Side-chain requirements of an antibody Fv against a Bradyrhizobium cold shock domain

The site on this target, a cold shock domain-containing protein from Bradyrhizobium, sets exposed aromatic rings beside an arginine-rich loop. A binder has to cover the flat, nonpolar rings while accommodating long, charged side chains that are costly to remove from water.

Target sequence: MPKGMVKLFKEDKGFGFIKPDTGGEDIFFHVTSLLPGVTPRPGDRVTFELGVDRRTGRSRADKVMMG

Starting Fv: VH: EVQLVESGGGLVQPGGSLRLSCAASGFTLRRHIMNWVRQAPGKGLEWVGEIGNIFGTVTTHYAESVKGRFTISRDDSKNSLYLQMNSLKTEDTAVYYCARVGGSEYLEYWGDSPTAPWGQGTTVTVSS VL: DIVMTQTPLSLSVTPGQPASISCKSSQSLVDYDGVNLLNWVLQKPGQSPQRLIYEASTRDSGVPDRFSGSGSGTDFTLKISRVEAEDVGVYYCMQSLEPLTFGQGTKLEIK

Modelled complex:
């Protein structure tokens, strides 16, 4: 399972970014991809699945959970 | 400036092969879904295939009309996209475009332009 | 595959008059956040295609405000409030929720 650290979360706009442990570009997530009860803050460790975002054509994080 | 430039079109006999190139500038091509789209003379736009990247894993999808005959690839060191066309048929005669379609304002968070560029196209003629 | 159906397939419009193009998809184009992944693309004579509208109603930079997109789910409309000579060309709707599919195109001409 890919892991990373929350870089930012724009709660008022419903999206954020994860810095992946493996390096490379930051990975976008939308609040609809957060598992129930997850409230990410910058610096939080997260585990997620990888998917494609058809709005941007880039990778996105799905099923984001704490830890 | 974001730009796509196709090349490699030409005249080829049925059953022949041709390789098209698409050079990207102003963005890192491997980070996006890229598409080949074609347009036969006097006809509408037809999707040919796509190449994407899910965190280092290349993905490709093709229209049924070209599956098994066409292959999309890219060369990250040249920031270029390719379409290898084999077993060409007269119905493959078209102008071929490469395009980046995912142009949302979210792209600005990576420092990318939210534009959705198309190249100018390259013409493939398969003689009847 | 998601089938895109445009009507009409051609329009002949007096300059300064409005134009309207309908696009229907065989299934919902809604993605996350309630966003419709429907695009409008214009191909002017002798030119490559260019995107005008994305996410059903958002104009690309540099697109005049006389172009507007609307609709949701499976039914979408492109409107041109006052057609100008430079607007001639073929208009395509295109879904991007899945691998791309296009409508048949609507040819806009000045009469």
């Amino acid at each position: 399972m890919p892991k990373g650290m929350v870089k930012l979360f724009k709660e008022d706009k419903g999206f954020g970014f994860i810095k992946p442990d493996t390096g490379g570009e930051d990975i976008f997530f939308h609040v609809t991809s957060l598992l129930p009860g997850v409230t990410p803050r910058p610096g939080d460790r997260v585990t997620f699945e990888l998917g494609v975002d058809r709005r941007t054509g880039r990778s996105r994080a799905d099923k984001v959970m704490m830890g | 400036e974001v730009q796509l430039v196709e090349s490699g079109g030409g005249l080829v006999q049925p059953g022949g092969s041709l390789r098209l190139s698409c050079a990207a500038s102003g963005f890192t091509l491997r980070r996006h879904i890229m598409n080949w789209v074609r347009q036969a003379p006097g006809k509408g736009l037809e999707w040919v295939g796509e190449i994407g990247n899910i965190f280092g894993t290349v993905t490709t999808h093709y229209a049924e009309s070209v599956k098994g005959r066409f292959t999309i690839s890219r060369d990250d060191s040249k920031n270029s996209l390719y379409l290898q066309m084999n077993s060409l048929k007269t119905e493959d005669t078209a102008v071929y475009y490469c395009a980046r379609v995912g142009g949302s304002e979210y792209l600005e968070y990576w420092g990318d332009s939210p534009t959705a560029p198309w190249g100018q196209g390259t013409t493939v003629t398969v003689s009847s | 595959d998601i089938v895109m159906t445009q009507t009409p397939l051609s329009l002949s419009v007096t300059p300064g008059q409005p134009a309207s193009i309908s696009c229907k998809s065989s299934q919902s184009l809604v993605d996350y956040d309630g966003v419709n992944l429907l695009n409008w693309v214009l191909q002017k004579p002798g030119q490559s295609p260019q995107r005008l509208i994305y996410e059903a109603s958002t104009r690309d930079s540099g697109v005049p405000d006389r172009f507007s997109g609307s609709g949701s789910g499976t039914d979408f409309t492109l409107k041109i409030s006052r057609v100008e000579a430079e607007d001639v060309g073929v208009y395509y709707c295109m879904q991007s929720l899945e691998p791309l599919t296009f409508g048949q195109g609507t040819k806009l001409e000045i009469k």

All structures and binding effects described here are predicted by computation, and none is measured. Numbering is sequential along each chain. Binder residues are labelled heavy or light, and residues without a chain label belong to the target. Each round starts from the parent sequence, the best design so far.

1. The swaps are F to Y at heavy position 55, V to T at light position 35 and L to D at light position 37. Heavy F55 lies against target P20, T22, I27 and L50, its backbone hydrogen-bonded to S59, and both light residues touch R55. Following these swaps, the complex is predicted to be more stable, and the variant becomes the parent sequence. Light T35 now hydrogen-bonds to R55 and light D37 forms a salt bridge with it, while heavy Y55 keeps the old contacts except T22. Polar partners for the arginine may explain the gain, although no swap is tested alone.

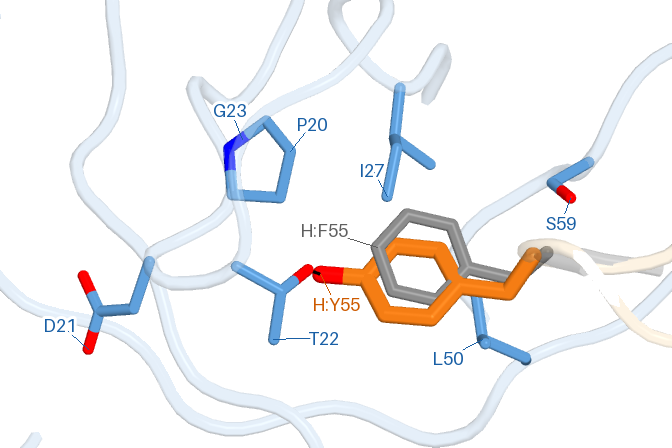
F to Y at heavy position 55 near target P20, I27, L50 and S59, with the old side chain gray, the new one orange and target residues blue. Throughout, dashed lines are the polar contacts of just the one model drawn; a bond that most other predictions lack is treated as absent in the text.

2. This round makes Y to L at heavy position 55, V to I at heavy position 101 and D to L at light position 37. Heavy Y55 contacts P20, I27, L50 and S59, heavy V101 grazes R54, and light D37 pairs with R55. Where these swaps are made, predicted affinity slips, and the parent sequence stays. Heavy L55 retains only L50, heavy I101 has no lasting contact, and light L37 touches R55 without a salt bridge. Losing that bridge or the backbone bond to S59 could contribute.

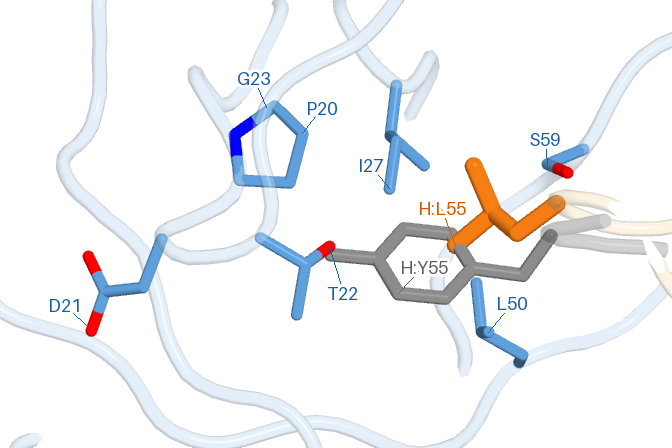
Y to L at heavy position 55, with target P20, I27, L50 and S59.

3. The swaps are Y to T at heavy position 106, which covers F15 and F28, and D to T at light position 33, which touches H30 and pairs with R55. The computed binding outlook is strongly negative, and both are discarded. The variant cannot be placed reliably on the target. Threonine plausibly replaces neither the broad ring nor the charge, but the two costs cannot be separated.

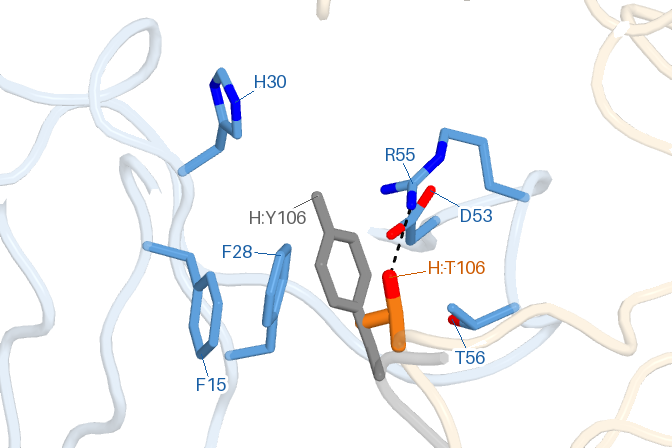
Y to T at heavy position 106, with target F15, F28 and H30.

4. Y to H at heavy position 55 accompanies L to V at light position 97 and E to A at light position 98. The tyrosine rests on P20, I27 and L50, while both light residues only brush R54. After these swaps, the binder is expected to bind about as before, and the parent sequence is retained. Heavy H55 keeps I27, L50 and the S59 bond, trades P20 for G24 and bonds to the G23 backbone. These gains may offset contacts that heavy Y109 and heavy W110 lose around D26.

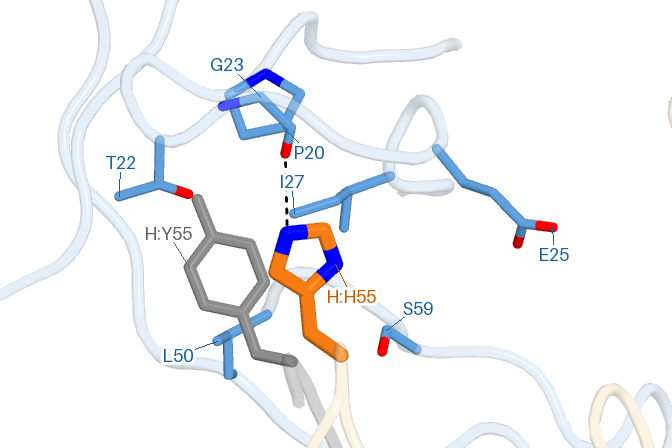
Y to H at heavy position 55, with target G23, I27, L50 and S59.

5. The heavy chain takes I to L at position 33, which touches R54 and G57, and G to S at position 52, which has no regular partner. Afterward, modelled affinity is about the same, and neither swap is kept. Heavy L33 holds those contacts and adds a backbone bond to G57, heavy S52 skims V52, and light Y32 lets go of R55. The small gains and losses appear to cancel.

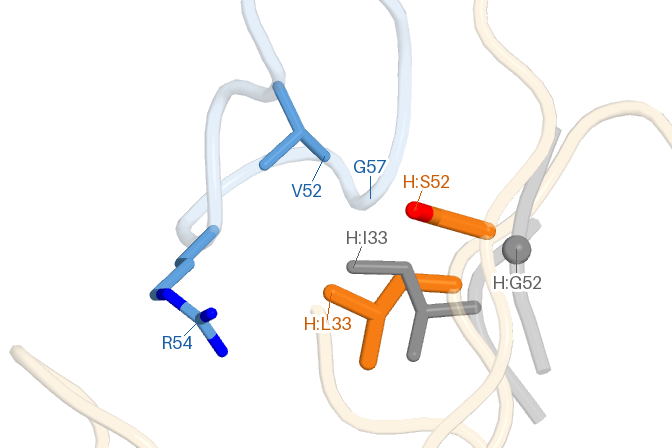
I to L at heavy position 33 and G to S at heavy position 52, with target V52, R54 and G57.

6. The swaps are H to F at heavy position 32, G to V at heavy position 102 and D to L at light position 37. Heavy H32 grazes T56, G57 and R58, heavy G102 grazes R54 and R55, and light D37 pairs with R55. Following these swaps, the modelled complex is more stable, and all three enter the parent sequence. Heavy V102 settles against T56, heavy F32 stays peripheral, and heavy Y109 gains a hydrogen bond to K7. Added packing is a plausible cause. Light L37 still touches R55, and the salt bridge from this position seems dispensable.

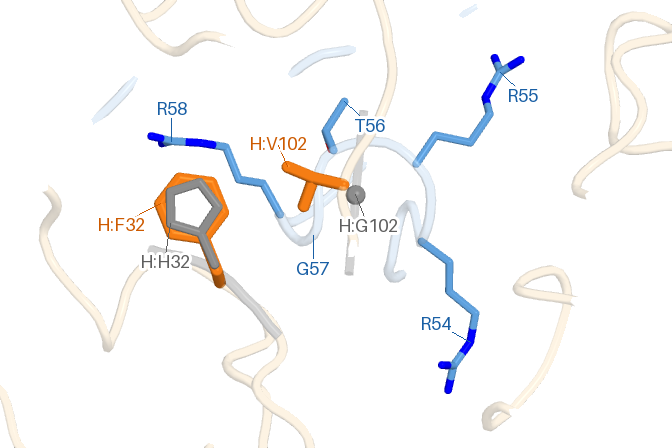
H to F at heavy position 32 and G to V at heavy position 102, with target R54 through R58.

7. This round combines I to L at heavy position 33, T to K at heavy position 115 and P to G at light position 99. Heavy I33 contacts V52, R54 and G57, heavy T115 has no stable contact, and light P99 rests on R54. With these swaps, computed affinity falls, and the parent sequence stands. Heavy L33 loses R54, heavy K115 stays unengaged, and light G99 offers R54 a backbone bond in place of packing. Poorer enclosure of R54 may be responsible, together with lost heavy-chain contacts at T56.

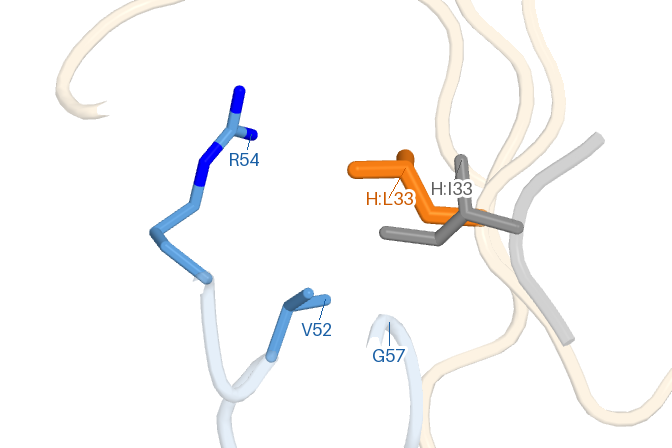
I to L at heavy position 33, with target V52, R54 and G57.

8. The heavy chain takes R to S at position 30 and E to P at position 105, neither of which consistently touches the target. The predicted binding outlook is negative, and the swaps are dropped. The new residues are also unengaged, yet heavy V102 and heavy W110 leave T56 as heavy Y106 moves onto it. Direct contacts do not explain the result, though proline may reshape the heavy CDR3 loop.

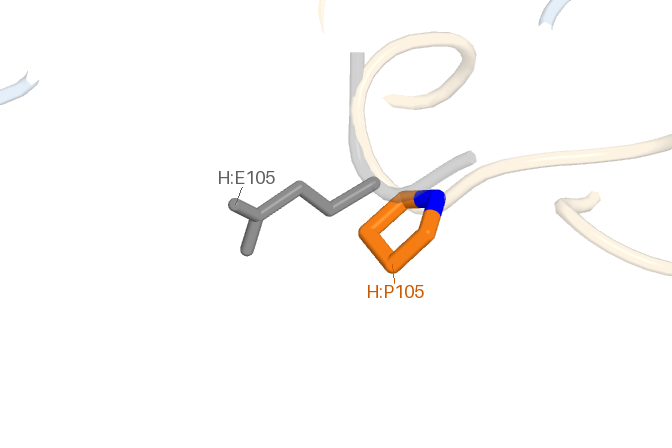
E to P at heavy position 105, with no target residue near enough to draw.

9. The swaps are I to K at heavy position 33, Y to G at heavy position 55 and P to G at light position 99. The isoleucine lies on V52, R54 and G57, the tyrosine on P20, I27 and L50, and the proline on R54. After these swaps, the binder is expected to bind far more loosely, and none is retained. No dependable bound structure emerges. A lysine beside nonpolar V52 and cationic R54 is a reasonable suspect, though the glycines may also loosen their loops.

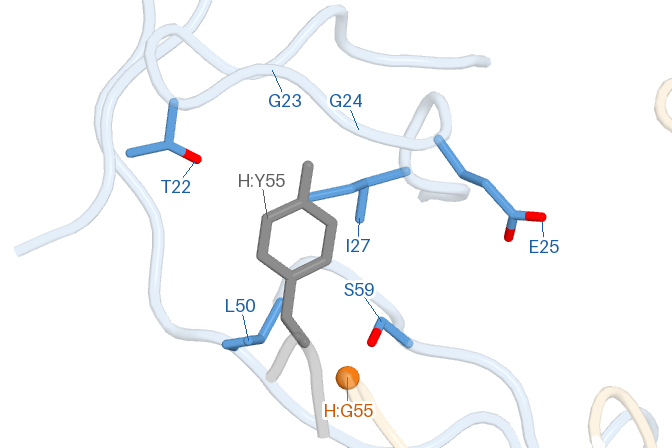
Y to G at heavy position 55, with target G23, I27, L50 and S59.

10. The heavy chain receives F to E at position 32, G to D at position 103 and D to N at position 112. Heavy F32 skims T56 through R58, heavy G103 bonds backbone to backbone with R55, and heavy D112 forms a salt bridge with R58. Afterward, predicted affinity is lower, and the parent sequence is unchanged. Heavy E32 takes over the R58 bridge as heavy N112 nearly disengages, and heavy D103 keeps its backbone bond while leaning on R55. The relocated bridge may be worth less, or the new acids may be costly to desolvate.

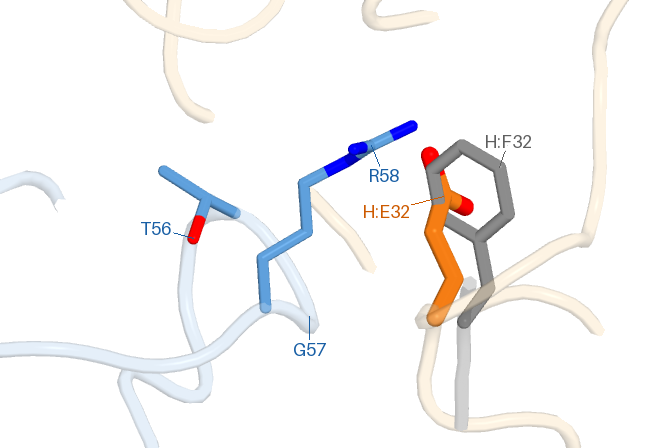
F to E at heavy position 32, with target T56, G57 and R58.

11. The heavy swaps are N to T at position 53, I to R at position 54 and Y to K at position 109. The asparagine brushes S59, the isoleucine covers L50 and V52, and the tyrosine lies on L8 and F17 while bonding to K7 and D26. Following these swaps, the complex is predicted to be much less stable, and the variant is set aside. Its binding geometry is unresolved. Putting positive charges on nonpolar patches of an arginine-rich site probably contributes.

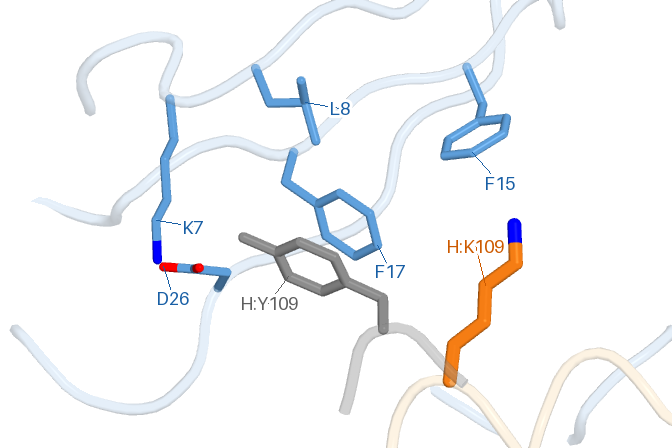
Y to K at heavy position 109, with target K7, L8, F17 and D26.

12. This round makes Y to L at heavy position 55, V to G at heavy position 102 and P to Y at light position 99. Heavy Y55 touches P20, I27 and L50 and bonds to G23 and S59, heavy V102 touches T56, and light P99 touches R54. Where these swaps are made, modelled affinity slips, so the parent sequence stays. Heavy L55 keeps the packing without the hydrogen bonds, while heavy G102 and light Y99 scarcely reach the target. Any of these could matter, and leucine again coincides with loss of the S59 bond.

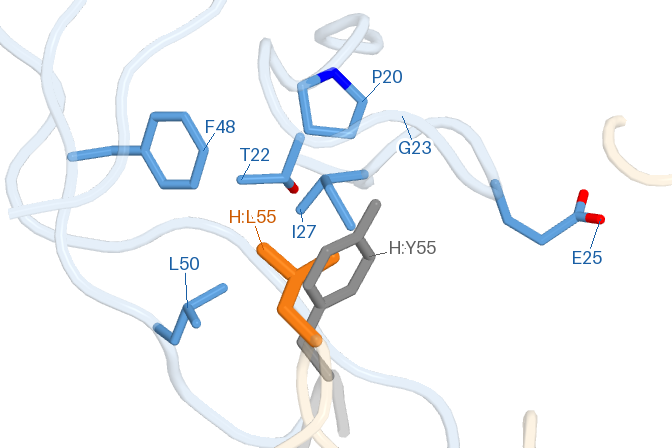
Y to L at heavy position 55, with target P20, G23, I27, L50 and S59.

13. The heavy chain takes I to L at position 33, which contacts V52, R54 and G57, and Y to G at position 55, which contacts P20, G23, I27, L50 and S59. The computed binding outlook is positive, and both swaps join the parent sequence. Heavy L33 preserves the isoleucine's contacts, whereas heavy G55 keeps only the backbone bond to S59. Contacts do not account for the gain, though glycine may allow that bond with less strain. The large loss in round 9 therefore probably depends on the other swaps made there.

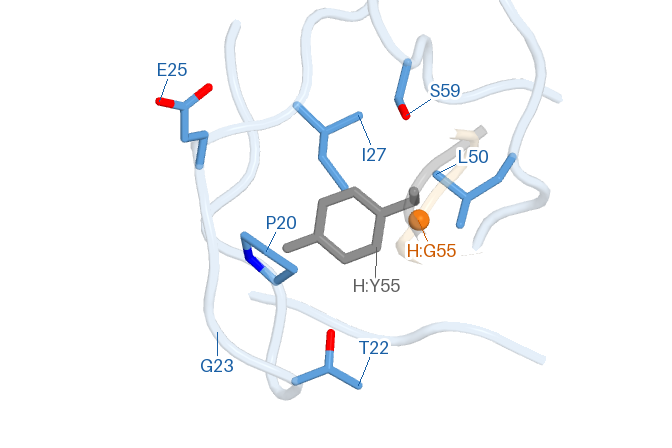
Y to G at heavy position 55, with target P20, I27, L50 and S59.

14. The swaps are G to H at heavy position 55, W to Q at heavy position 110 and D to H at light position 33. The glycine bonds to S59, the tryptophan spans F17, F28, T56 and R58 and bonds to the D26 backbone, and the aspartate touches H30 and pairs with R55. After these swaps, the binder is predicted to bind more loosely, and none is kept. Both histidines add contacts, but heavy Q110 loses T56 and D26, and the R55 salt bridges from light positions 31 and 33 disappear. The large ring and charge pairing seem to outweigh the additions.

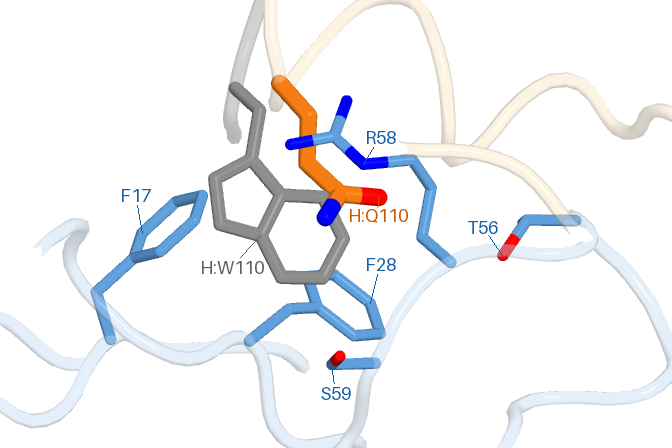
W to Q at heavy position 110, with the old binder laid onto the new pose beside target F17, F28, T56 and R58.

15. G to S at heavy position 52 accompanies Y to P at light position 32 and L to P at light position 100. Only the tyrosine engages the target, touching F28, H30, R55 and R60 and bonding to D53. Afterward, computed affinity is about the same, and the parent sequence is retained. Light P32 merely grazes target T32, heavy S52 grazes V52, and light P100 remains unengaged. The contacts explain this tolerance poorly, although a new bond from light D33 to H30 may compensate in part.

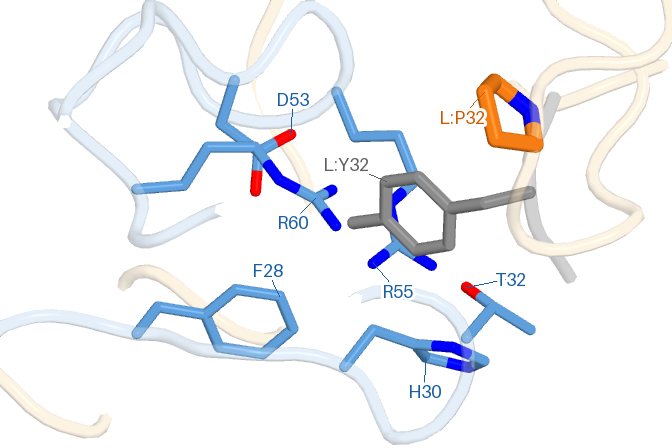
Y to P at light position 32, with target F28, H30, T32, D53 and R55.

16. The swaps are V to I at heavy position 101, E to K at light position 98 and P to G at light position 99. The proline lies against R54, which the other two only brush. Following these swaps, the modelled complex is less stable, and they are discarded. All three new residues make only glancing contact with R54. Loss of the proline ring and a charge reversal near the arginine are both plausible causes.

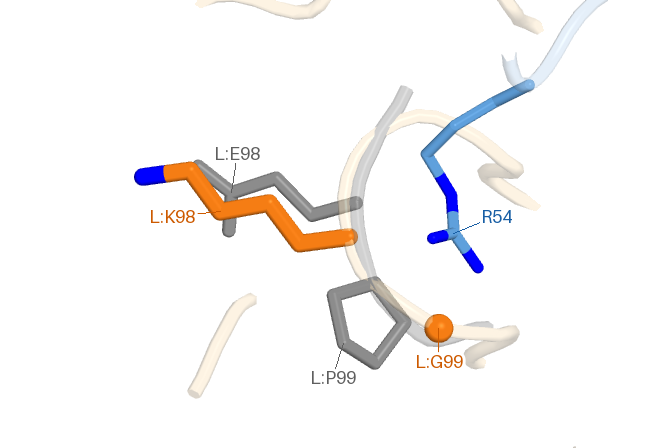
P to G at light position 99 and E to K at light position 98, with target R54.

17. This round makes Y to R at heavy position 109, W to I at heavy position 110 and D to W at light position 33. Both aromatics contact F17 and D26, the tryptophan also reaches F28, T56 and R58, and the aspartate engages H30 and R55. With these swaps, predicted affinity drops sharply, and the parent sequence stands. No trustworthy placement is obtained. Removing aromatic cover and a salt bridge together probably leaves too little to anchor the binder.

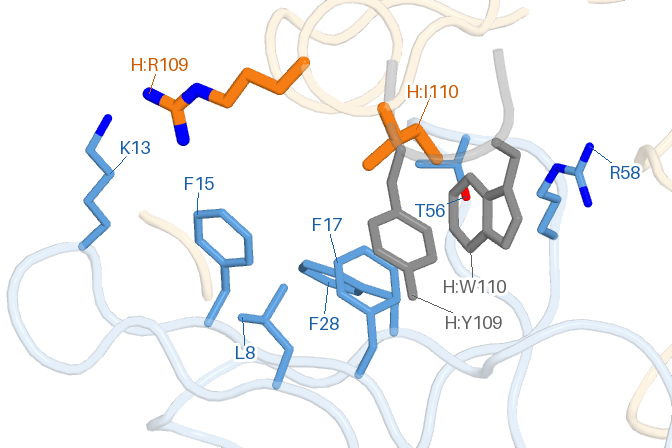
W to I at heavy position 110 and Y to R at heavy position 109, with the variant laid onto the earlier design's pose beside target F15, F17, F28 and R58.

The best design comes from round 13 and is predicted to bind far better than the start, with a confidently modelled interface. It differs from the start by heavy F32, heavy L33, heavy G55, heavy V102 and light T35.

Final Fv: VH: EVQLVESGGGLVQPGGSLRLSCAASGFTLRRFLMNWVRQAPGKGLEWVGEIGNIGGTVTTHYAESVKGRFTISRDDSKNSLYLQMNSLKTEDTAVYYCARVVGSEYLEYWGDSPTAPWGQGTTVTVSS VL: DIVMTQTPLSLSVTPGQPASISCKSSQSLVDYDGTNLLNWVLQKPGQSPQRLIYEASTRDSGVPDRFSGSGSGTDFTLKISRVEAEDVGVYYCMQSLEPLTFGQGTKLEIK

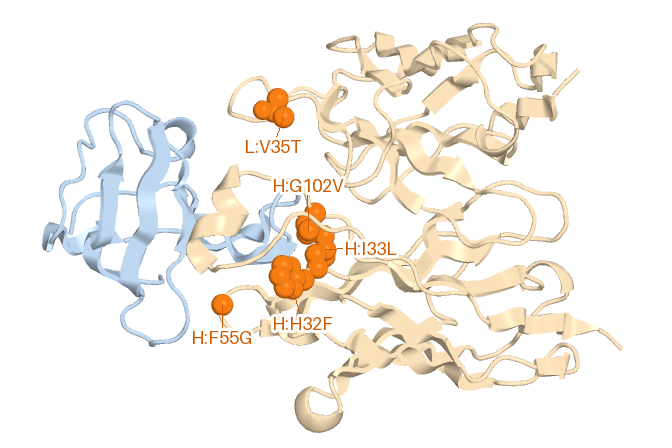
The whole final complex, with the target pale blue, the binder pale orange and side chains that differ from the start as orange spheres.

The predictions favor large aromatics at heavy positions 106, 109 and 110 to cover target F15, F17 and F28. They also favor acids around the arginines: heavy E50 for R54, heavy D112 for R58, and light D31, light D33 and light E55 for R55. Nonpolar side chains complete the fit, with heavy L33 and heavy I54 on V52, heavy V102 on T56 and light P99 on R54. At heavy position 55, the backbone bond to S59 appears to matter more than side-chain bulk, and glycine suffices. Light position 37 need not be acidic, and light Y32 appears replaceable despite its broad contact.

Because the swaps come in groups, these assignments remain inferences. With that limit, the predictions disfavor removing the heavy CDR3 aromatics, placing positive charge at heavy positions 33, 54 or 109, using leucine at heavy position 55 or proline at heavy position 105, and replacing heavy D112, light D33 or light P99.